Side-chain changes in a minibinder against a Frankia alni UPF0437 protein

The site on the UPF0437 protein from the nifX-nifW intergenic region of Frankia alni poses a problem of mixed chemistry. Leucines and aromatic rings lie among charged side chains on a largely helical surface, so a partner has to cover nonpolar groups without stranding charges away from water.

Target sequence: MTPEPPAPDTASRDAENLDAAAAQQRLRKLHSKATRLKLDLHDLAEDLPIGWEGLLDVARRTYDAYAEIALLEGLAEKETSR

Starting minibinder, 72 residues: SEAEKEMGIALKALLIAFDDPDEIIKKFIEFAKINYSVKEIARIIMEALKDSSPEVKEAAKKEIKELEEEAQ

Predicted starting complex, target first:
């Protein structure tokens, strides 16, 4: 009997779905992380100068989270446009 | 310096997190006064925001001017 031809298309779509689901989950986690960091940054800023020792760490983490979100969203836009 | 670069990143993060650039630059200045002179604070802010929007730059210039006047 001849080999079954549709398996490569199905496997390719399943792999694409896993990659898309993973990317979407990463974005959701980053948005949640960025939101929590943003609230922490708000709280630290409200109490300044009290608590200033932790501000730089929270600010760096906040900046990095939003930078990664922008990167991932930019890559998604390029992928869609192609 | 590396410490001043970290202060610039903190300002940028605060501007991402807050909607009112004038208010948040004021808060940043109070934080920066802990370890930095007025002249150093002005340098940090202007360098960090050199590529920012005209609205943010104008808020920065306003707050730096007020800071310099208070120091006199």
């Amino acid at each position: 009997m001849t080999p079954e031809p549709p398996a490569p298309d199905t496997a390719s779509r399943d792999a694409e779905n896993l990659d898309a689901a993973a990317a979407q989950q990463r974005l959701r986690k980053l948005h949640s992380k960025a939101t929590r960091l943003k609230l922490d940054l708000h709280d630290l800023a409200e109490d300044l100068p009290i608590g200033w020792e932790g501000l730089l760490d929270v600010a760096r983490r906040t900046y990095d989270a939003y930078a990664e979100i922008a990167l991932l969203e930019g890559l998604a836009e390029k992928e869609t446009s192609r | 310096s590396e410490a001043e670069k970290e202060m610039g990143i903190a300002l940028k993060a605060l501007l991402i997190a807050f909607d009112d650039p004038d208010e948040i630059i004021k808060k940043f200045i109070e934080f920066a006064k802990i370890n930095y002179s007025v002249k150093e604070i002005a340098r940090i802010i202007m360098e960090a925001l050199k590529d920012s929007s005209p609205e943010v730059k104008e808020a920065a210039k306003k707050e730096i001017k007020e800071l310099e006047e208070e120091a006199q």

All structures and binding effects described here are computed estimates, untested by experiment. At the start, the binder meets the target through its first two helices and the loop between them. Each round mutates the running best and is compared with it. Mutated residues always belong to the binder.

Round 1 puts glutamate in place of Lys5 and leucine in place of Lys12, both in helix 1. Lys12 rests on target Tyr63, while Lys5 has no lasting contact. The binder's predicted grip is thereby tightened, and both mutations are kept. Leu12 also meets Tyr63, and an uncharged side chain may suit that ring better, although a contribution from the noncontacting Glu5 cannot be excluded.

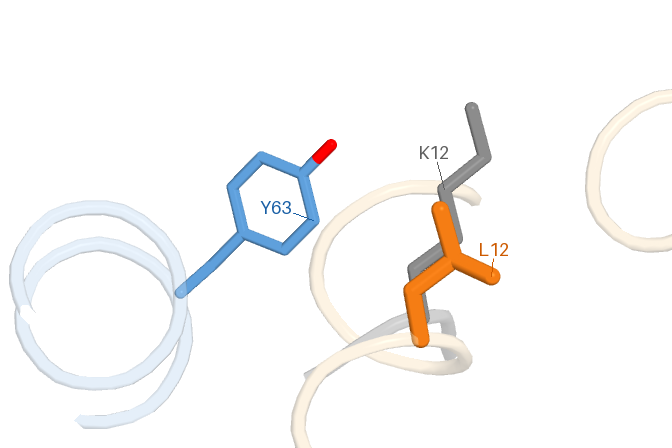
Leucine in place of Lys12 beside target Tyr63, with the old side chain gray, the new one orange and target residues blue. The close-ups each come from a single predicted structure, whose polar contacts are dashed; only those that persist from model to model count as bonds in the text.

Round 2 introduces alanine in place of Met7, phenylalanine in place of Leu15, proline in place of Lys50 and glutamine in place of Glu63. Only Met7, in helix 1, touches the target, at Leu56. With these changes, modeled binding goes up, and all four carry forward. Ala7 only grazes Leu56. Binder Ile16 takes over from Ala13 against target Tyr63, and binder Ala17 settles against target His42. The helix may seat better, but no single mutation can be credited.

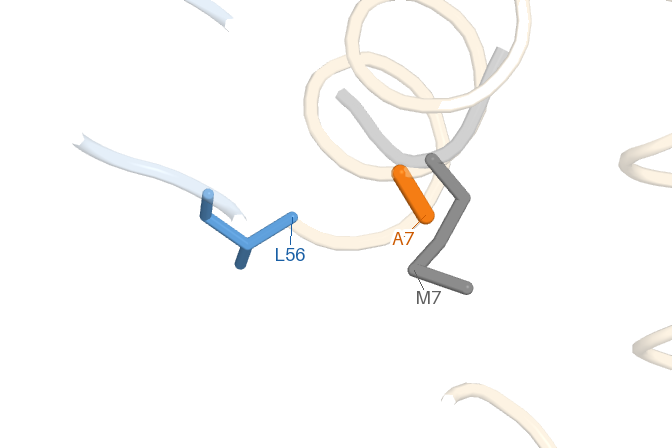
Alanine in place of Met7, near target Leu56.

Round 3 tests tryptophan in place of Ala7, which grazes target Leu56, and threonine in place of Phe18, a loop residue covering target His42, Ala45 and Glu46. The variant is predicted to be strongly affinity-lowering. Trp7 reaches target Trp52 and Leu56, but Thr18 holds nothing, and binder Leu12 and Ile16 leave target Tyr63. The added ring apparently cannot make up for the one removed.

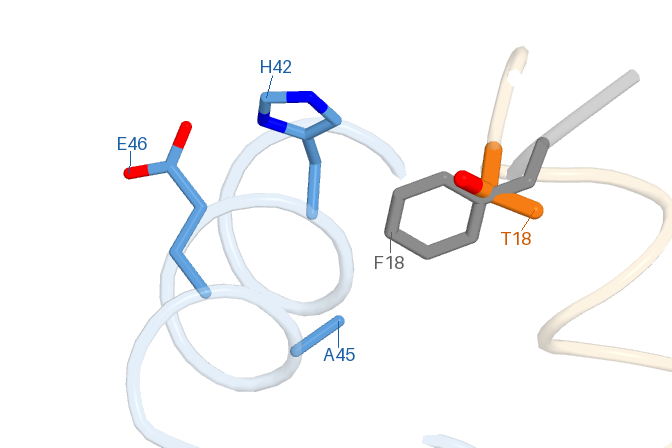
Threonine in place of Phe18, with target His42, Ala45 and Glu46.

Round 4 combines proline in place of Leu12, on target Tyr63, with leucine in place of Phe31, which extends from helix 2 to target Leu48, Trp52, Leu55 and Leu56. Modeling places the pair far below the running best. No reliable bound arrangement emerges. Proline may disrupt helix 1, while leucine offers less surface than the ring it replaces.

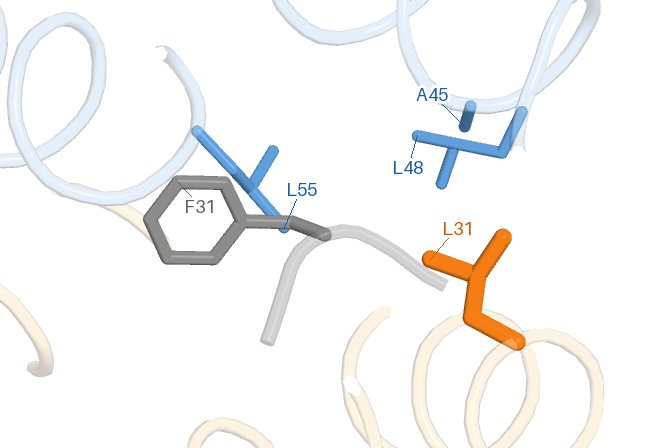
Leucine in place of Phe31, with target Ala45, Leu48 and Leu55 and the old binder superposed on the new pose.

Round 5 alters helix 2, with glycine in place of Ile24, which has no stable target contact, and lysine in place of Glu30, which brushes target Pro49. The variant's expected affinity sinks far below that of the running best. Its placement is too uncertain to assign contacts. Glycine favors flexibility and could weaken the binder's own fold.

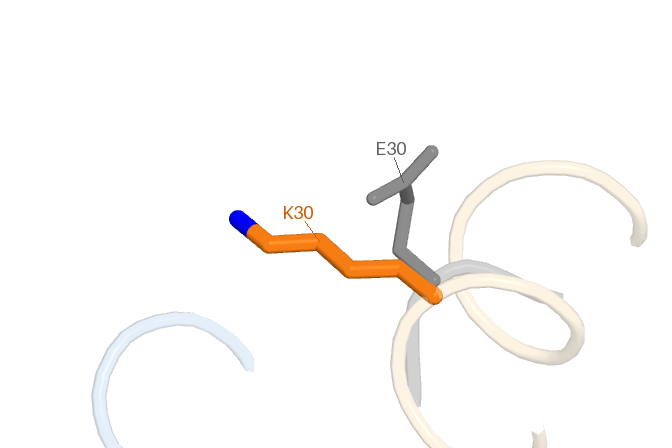
Lysine in place of Glu30, with the old binder superposed on the new pose.

Round 6 sets isoleucine in place of Glu6 and valine in place of Ala10, both in helix 1. Glu6 forms a salt bridge with target Arg60, and Ala10 lightly touches target Leu56 and Ala59. The pair is predicted to strongly disfavor complex formation. The model finds no dependable pose. Isoleucine cannot pair with a charge, and branched valine may crowd a close approach between helices.

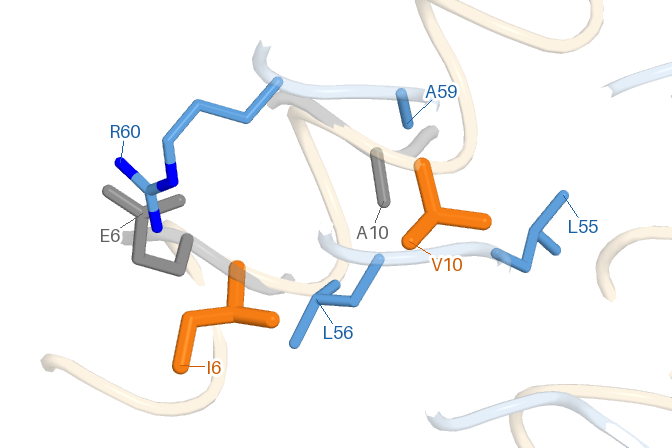
Isoleucine in place of Glu6 and valine in place of Ala10, with target Leu55, Leu56, Ala59 and Arg60.

Round 7 pairs lysine in place of Glu30, beside target Pro49, with leucine in place of Phe31, on target Trp52 and its neighboring leucines. The computed grip is greatly loosened. Lys30 reaches target Leu48, binder Lys27 gains a salt bridge to target Glu46, and Leu31 keeps the ring's partners. These contacts do not explain the loss, though leucine may fill the space less snugly.

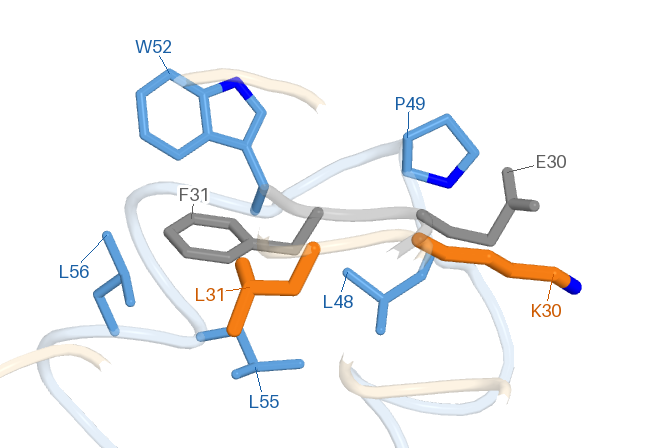
Lysine in place of Glu30 and leucine in place of Phe31, with target Leu48, Pro49, Trp52, Leu55 and Leu56.

Round 8 uses histidine in place of Phe18, on target His42, Ala45 and Glu46, and isoleucine in place of Asn35, which skims target Trp52 from helix 2. When both are made, predicted binding goes down sharply. Ile35 lies against Trp52, but His18 retains only His42, and binder Phe31 loses target Leu48. Despite contacts gained elsewhere, a smaller, more polar ring seems a poor substitute in the loop.

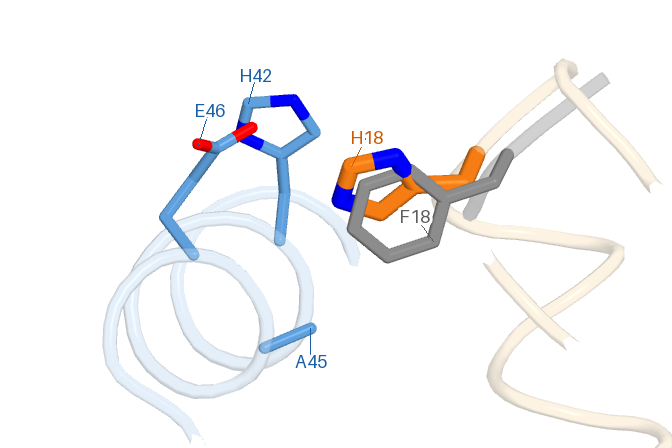
Histidine in place of Phe18, with target His42, Ala45 and Glu46.

Round 9 has methionine in place of Ile16, which meets target Tyr63 and Tyr66 from helix 1, and again isoleucine in place of Asn35, near target Trp52. The model classes this variant as affinity-lowering. Met16 keeps both tyrosines and Ile35 engages Trp52, so the contacts offer no clear cause. Ordering the flexible methionine may carry a cost.

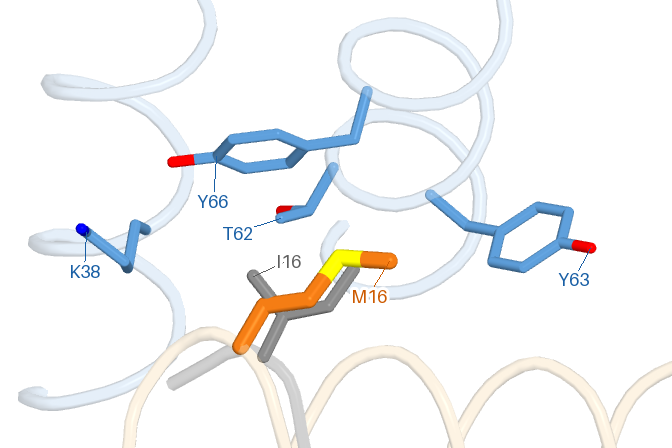
Methionine in place of Ile16, with target Lys38, Thr62, Tyr63 and Tyr66.

Round 10 puts glutamate in place of Ile16, against those same tyrosines, and histidine in place of Phe18, over target His42, Ala45 and Glu46. The calculation ranks the variant far below the running best. It yields no trustworthy complex, plausibly because two neighboring nonpolar contacts become polar at once and are harder to pull out of water.

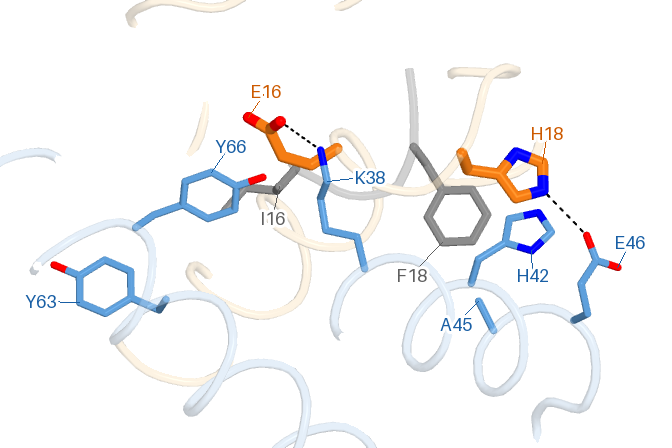
Glutamate in place of Ile16 and histidine in place of Phe18, with target Lys38, His42, Ala45, Glu46, Tyr63 and Tyr66.

Round 11 restores methionine in place of Ala7, near target Leu56, alongside leucine in place of Phe31, on the cluster around target Trp52. Affinity is expected to fall far below that of the running best. Met7 regains Leu56, but Leu31 misses target Leu48, and binder Leu14 and Ala17 lose packing against target Leu41 and His42, respectively. Both mutations could shift how the helices sit.

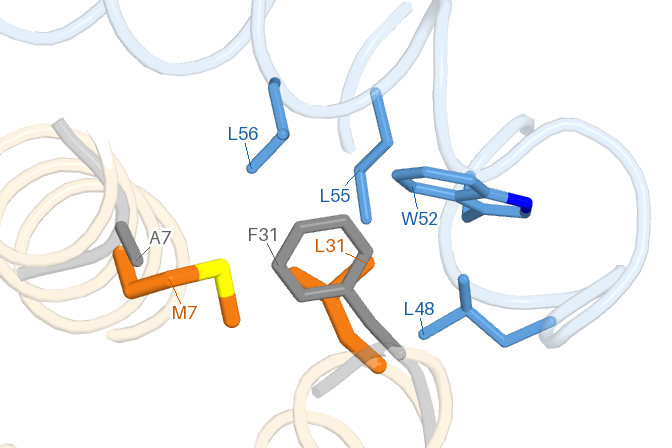
Methionine in place of Ala7 and leucine in place of Phe31, with target Leu48, Trp52, Leu55 and Leu56.

Round 12 brings leucine in place of Ala7, isoleucine in place of Ala13, methionine in place of Phe31 and asparagine in place of Ile34. The alanines face target Leu56 and Ala59, respectively, while Phe31 and Ile34 share target Trp52. In the model, the set heavily disfavors complex formation. New contacts cannot be assigned reliably. Crowding along helix 1 and lost nonpolar surface on helix 2 are both possible causes.

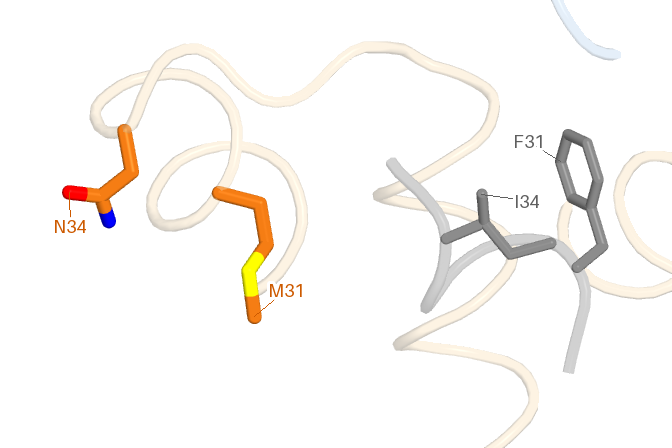
Methionine in place of Phe31 and asparagine in place of Ile34, with the old binder superposed on the new pose.

Round 13 alters the binder with methionine in place of Glu6, the partner of target Arg60, and asparagine in place of Ile34, on target Trp52. Its predicted grip is much weakened. The binder has no well-defined position, perhaps because it gives up a salt bridge while presenting a polar amide to the tryptophan.

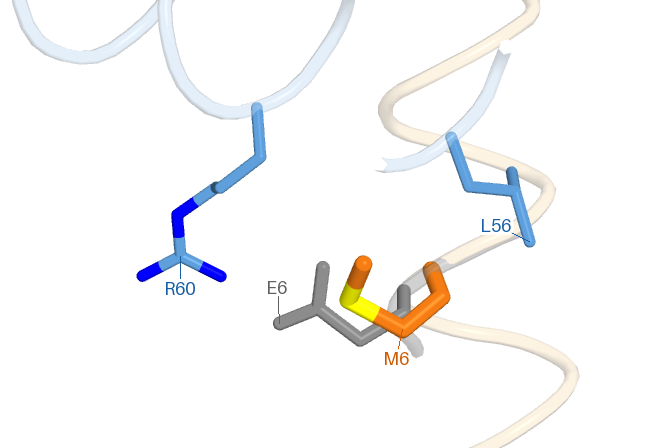
Methionine in place of Glu6, with target Leu56 and Arg60.

Round 14 takes lysine in place of Glu30, which brushes target Pro49, and glutamate in place of Lys39, a helix 3 residue without a steady target partner. With this pair, computed binding goes up, and the variant becomes the running best. Lys30 lies along target Leu48 and Pro49, and binder Lys27 bridges to target Glu46, as in round 7. Lysine's long hydrocarbon stem may suit this target loop, though the noncontacting Glu39 could also contribute. The result suggests that the companion mutations drive the losses in rounds 5 and 7.

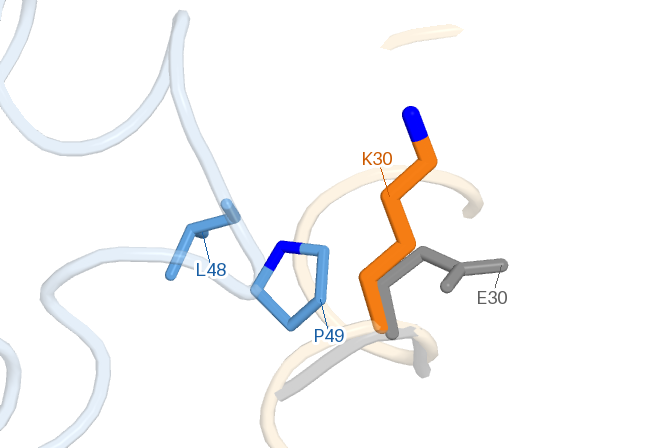
Lysine in place of Glu30, with target Leu48 and Pro49.

Round 15 tries leucine in place of Ala7, near target Leu56, and tyrosine in place of Ala17, which sits against target Leu41 and His42 at the end of helix 1. The prediction marks the variant as severely affinity-lowering. No convincing pose is found. There may be too little room for the larger side chains, particularly tyrosine.

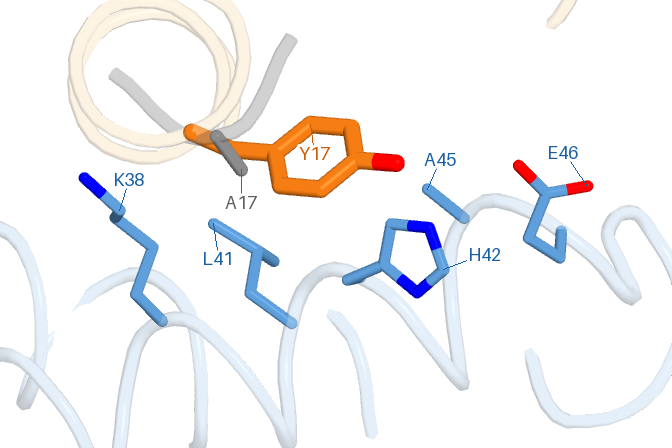
Tyrosine in place of Ala17, with target Lys38, Leu41, His42, Ala45 and Glu46.

Round 16 joins alanine in place of Gly8, a helix 1 residue with no regular target contact, to leucine in place of Phe31, on the target's Trp52 cluster. Modeling puts it far beneath the running best. The bound geometry is unresolved. Repeated losses with Leu31 implicate the missing ring, although Ala8 is not tested separately.

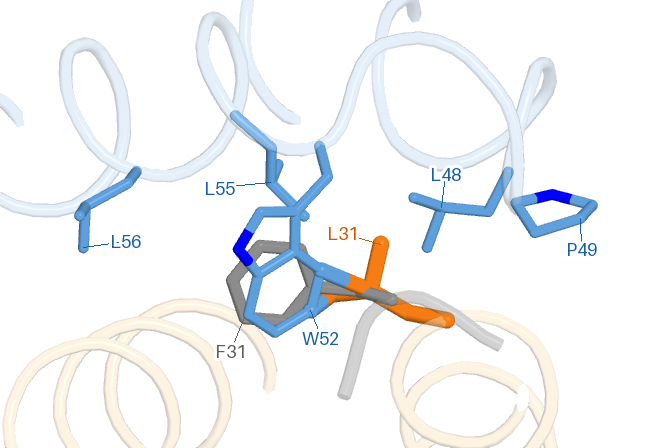
Leucine in place of Phe31, with target Leu48, Pro49, Trp52, Leu55 and Leu56.

Round 17 installs leucine in place of Ile16, glycine in place of Asp22, lysine in place of Pro50 and histidine in place of Gln63. Only Ile16 touches the target, now at Lys38, Tyr63 and Tyr66. Predicted affinity stays about level with the running best, which is retained. Leu16 meets target Thr62 and Tyr66, and binder Lys27 leaves target Ala45. One nonpolar fit seems to replace a comparable one.

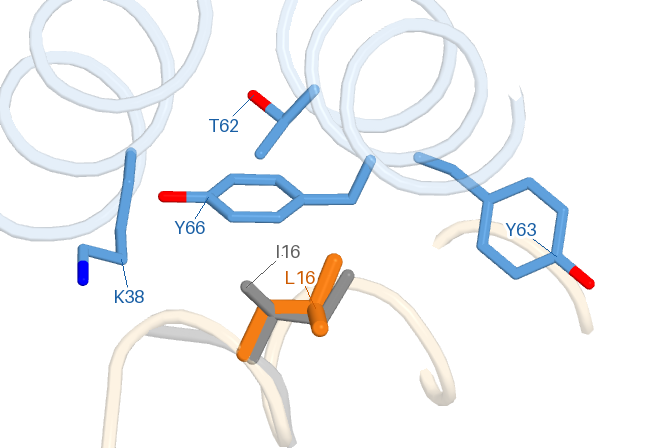
Leucine in place of Ile16, with target Lys38, Thr62, Tyr63 and Tyr66.

Round 18 combines leucine in place of Ile16, isoleucine in place of Phe18, leucine in place of Phe31 and proline in place of Val38. The first three cover the patches around target Tyr66, His42 and Trp52, respectively, while Val38 lies off the interface in helix 3. The combination is expected to greatly disfavor complex formation. Its pose is uncertain. Removing both rings is a plausible cause, and proline may add backbone strain.

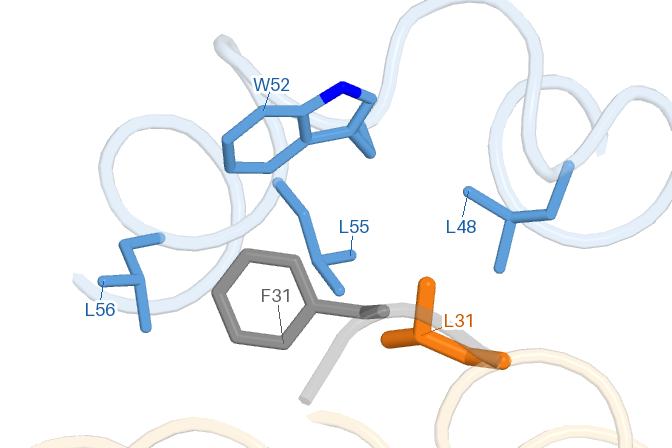
Leucine in place of Phe31, with target Leu48, Trp52, Leu55 and Leu56.

Round 19 puts glycine in place of Asp22 in helix 2 and lysine in place of Glu47 in helix 3, neither in sustained contact with the target. The modeled grip stays much as it was, and the mutations are not adopted. The new residues also remain clear of the target, which probably explains the tolerance.

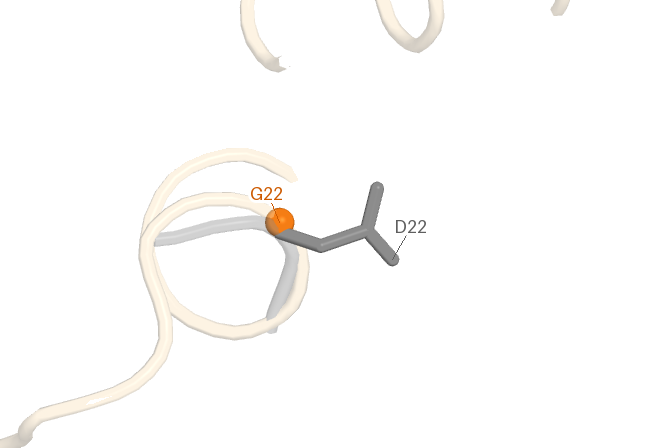
Glycine in place of Asp22.

The best design overall comes from round 14 and is predicted to bind far better than the start, with a confidently modeled interface. It carries Glu5, Ala7, Leu12, Phe15, Lys30, Glu39, Pro50 and Gln63.

Final sequence: SEAEEEAGIALLALFIAFDDPDEIIKKFIKFAKINYSVEEIARIIMEALPDSSPEVKEAAKKQIKELEEEAQ

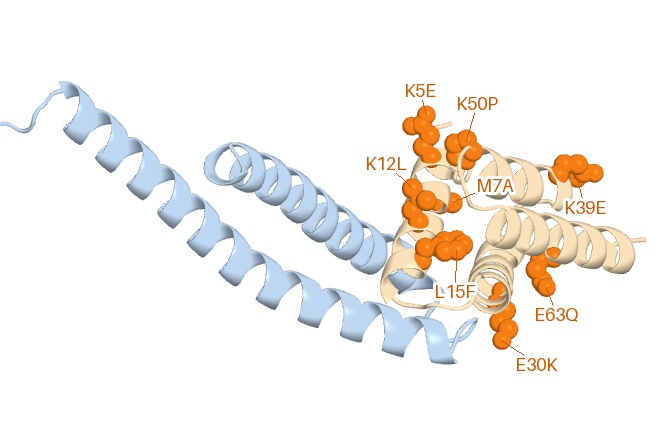
The final complex, with the target pale blue, the binder pale orange and side chains that differ from the start as orange spheres.

The predictions favor a binder with two aromatic anchors: Phe31 on target Leu48, Trp52, Leu55 and Leu56, and Phe18 on target His42, Ala45 and Glu46. Every variant replacing either fares far worse, although always with other mutations present. Around them, the favored side chains are aliphatic, with binder Ile9 and Leu12 on target Tyr63, binder Leu14 on target Leu41, binder Ile34 on target Trp52, and isoleucine or leucine at position 16 against target Tyr66. Alanine appears to suit binder positions 7, 10, 13 and 17, where helix 1 faces the target.

Among charged residues, the models favor binder Glu6 paired with target Arg60, binder Lys27 paired with target Glu46, and binder Lys30 along the target loop. They argue against shrinking the anchors, enlarging those alanines, making positions 16 or 34 polar, removing the Glu6 charge, or placing helix-breaking residues at positions 12 and 24.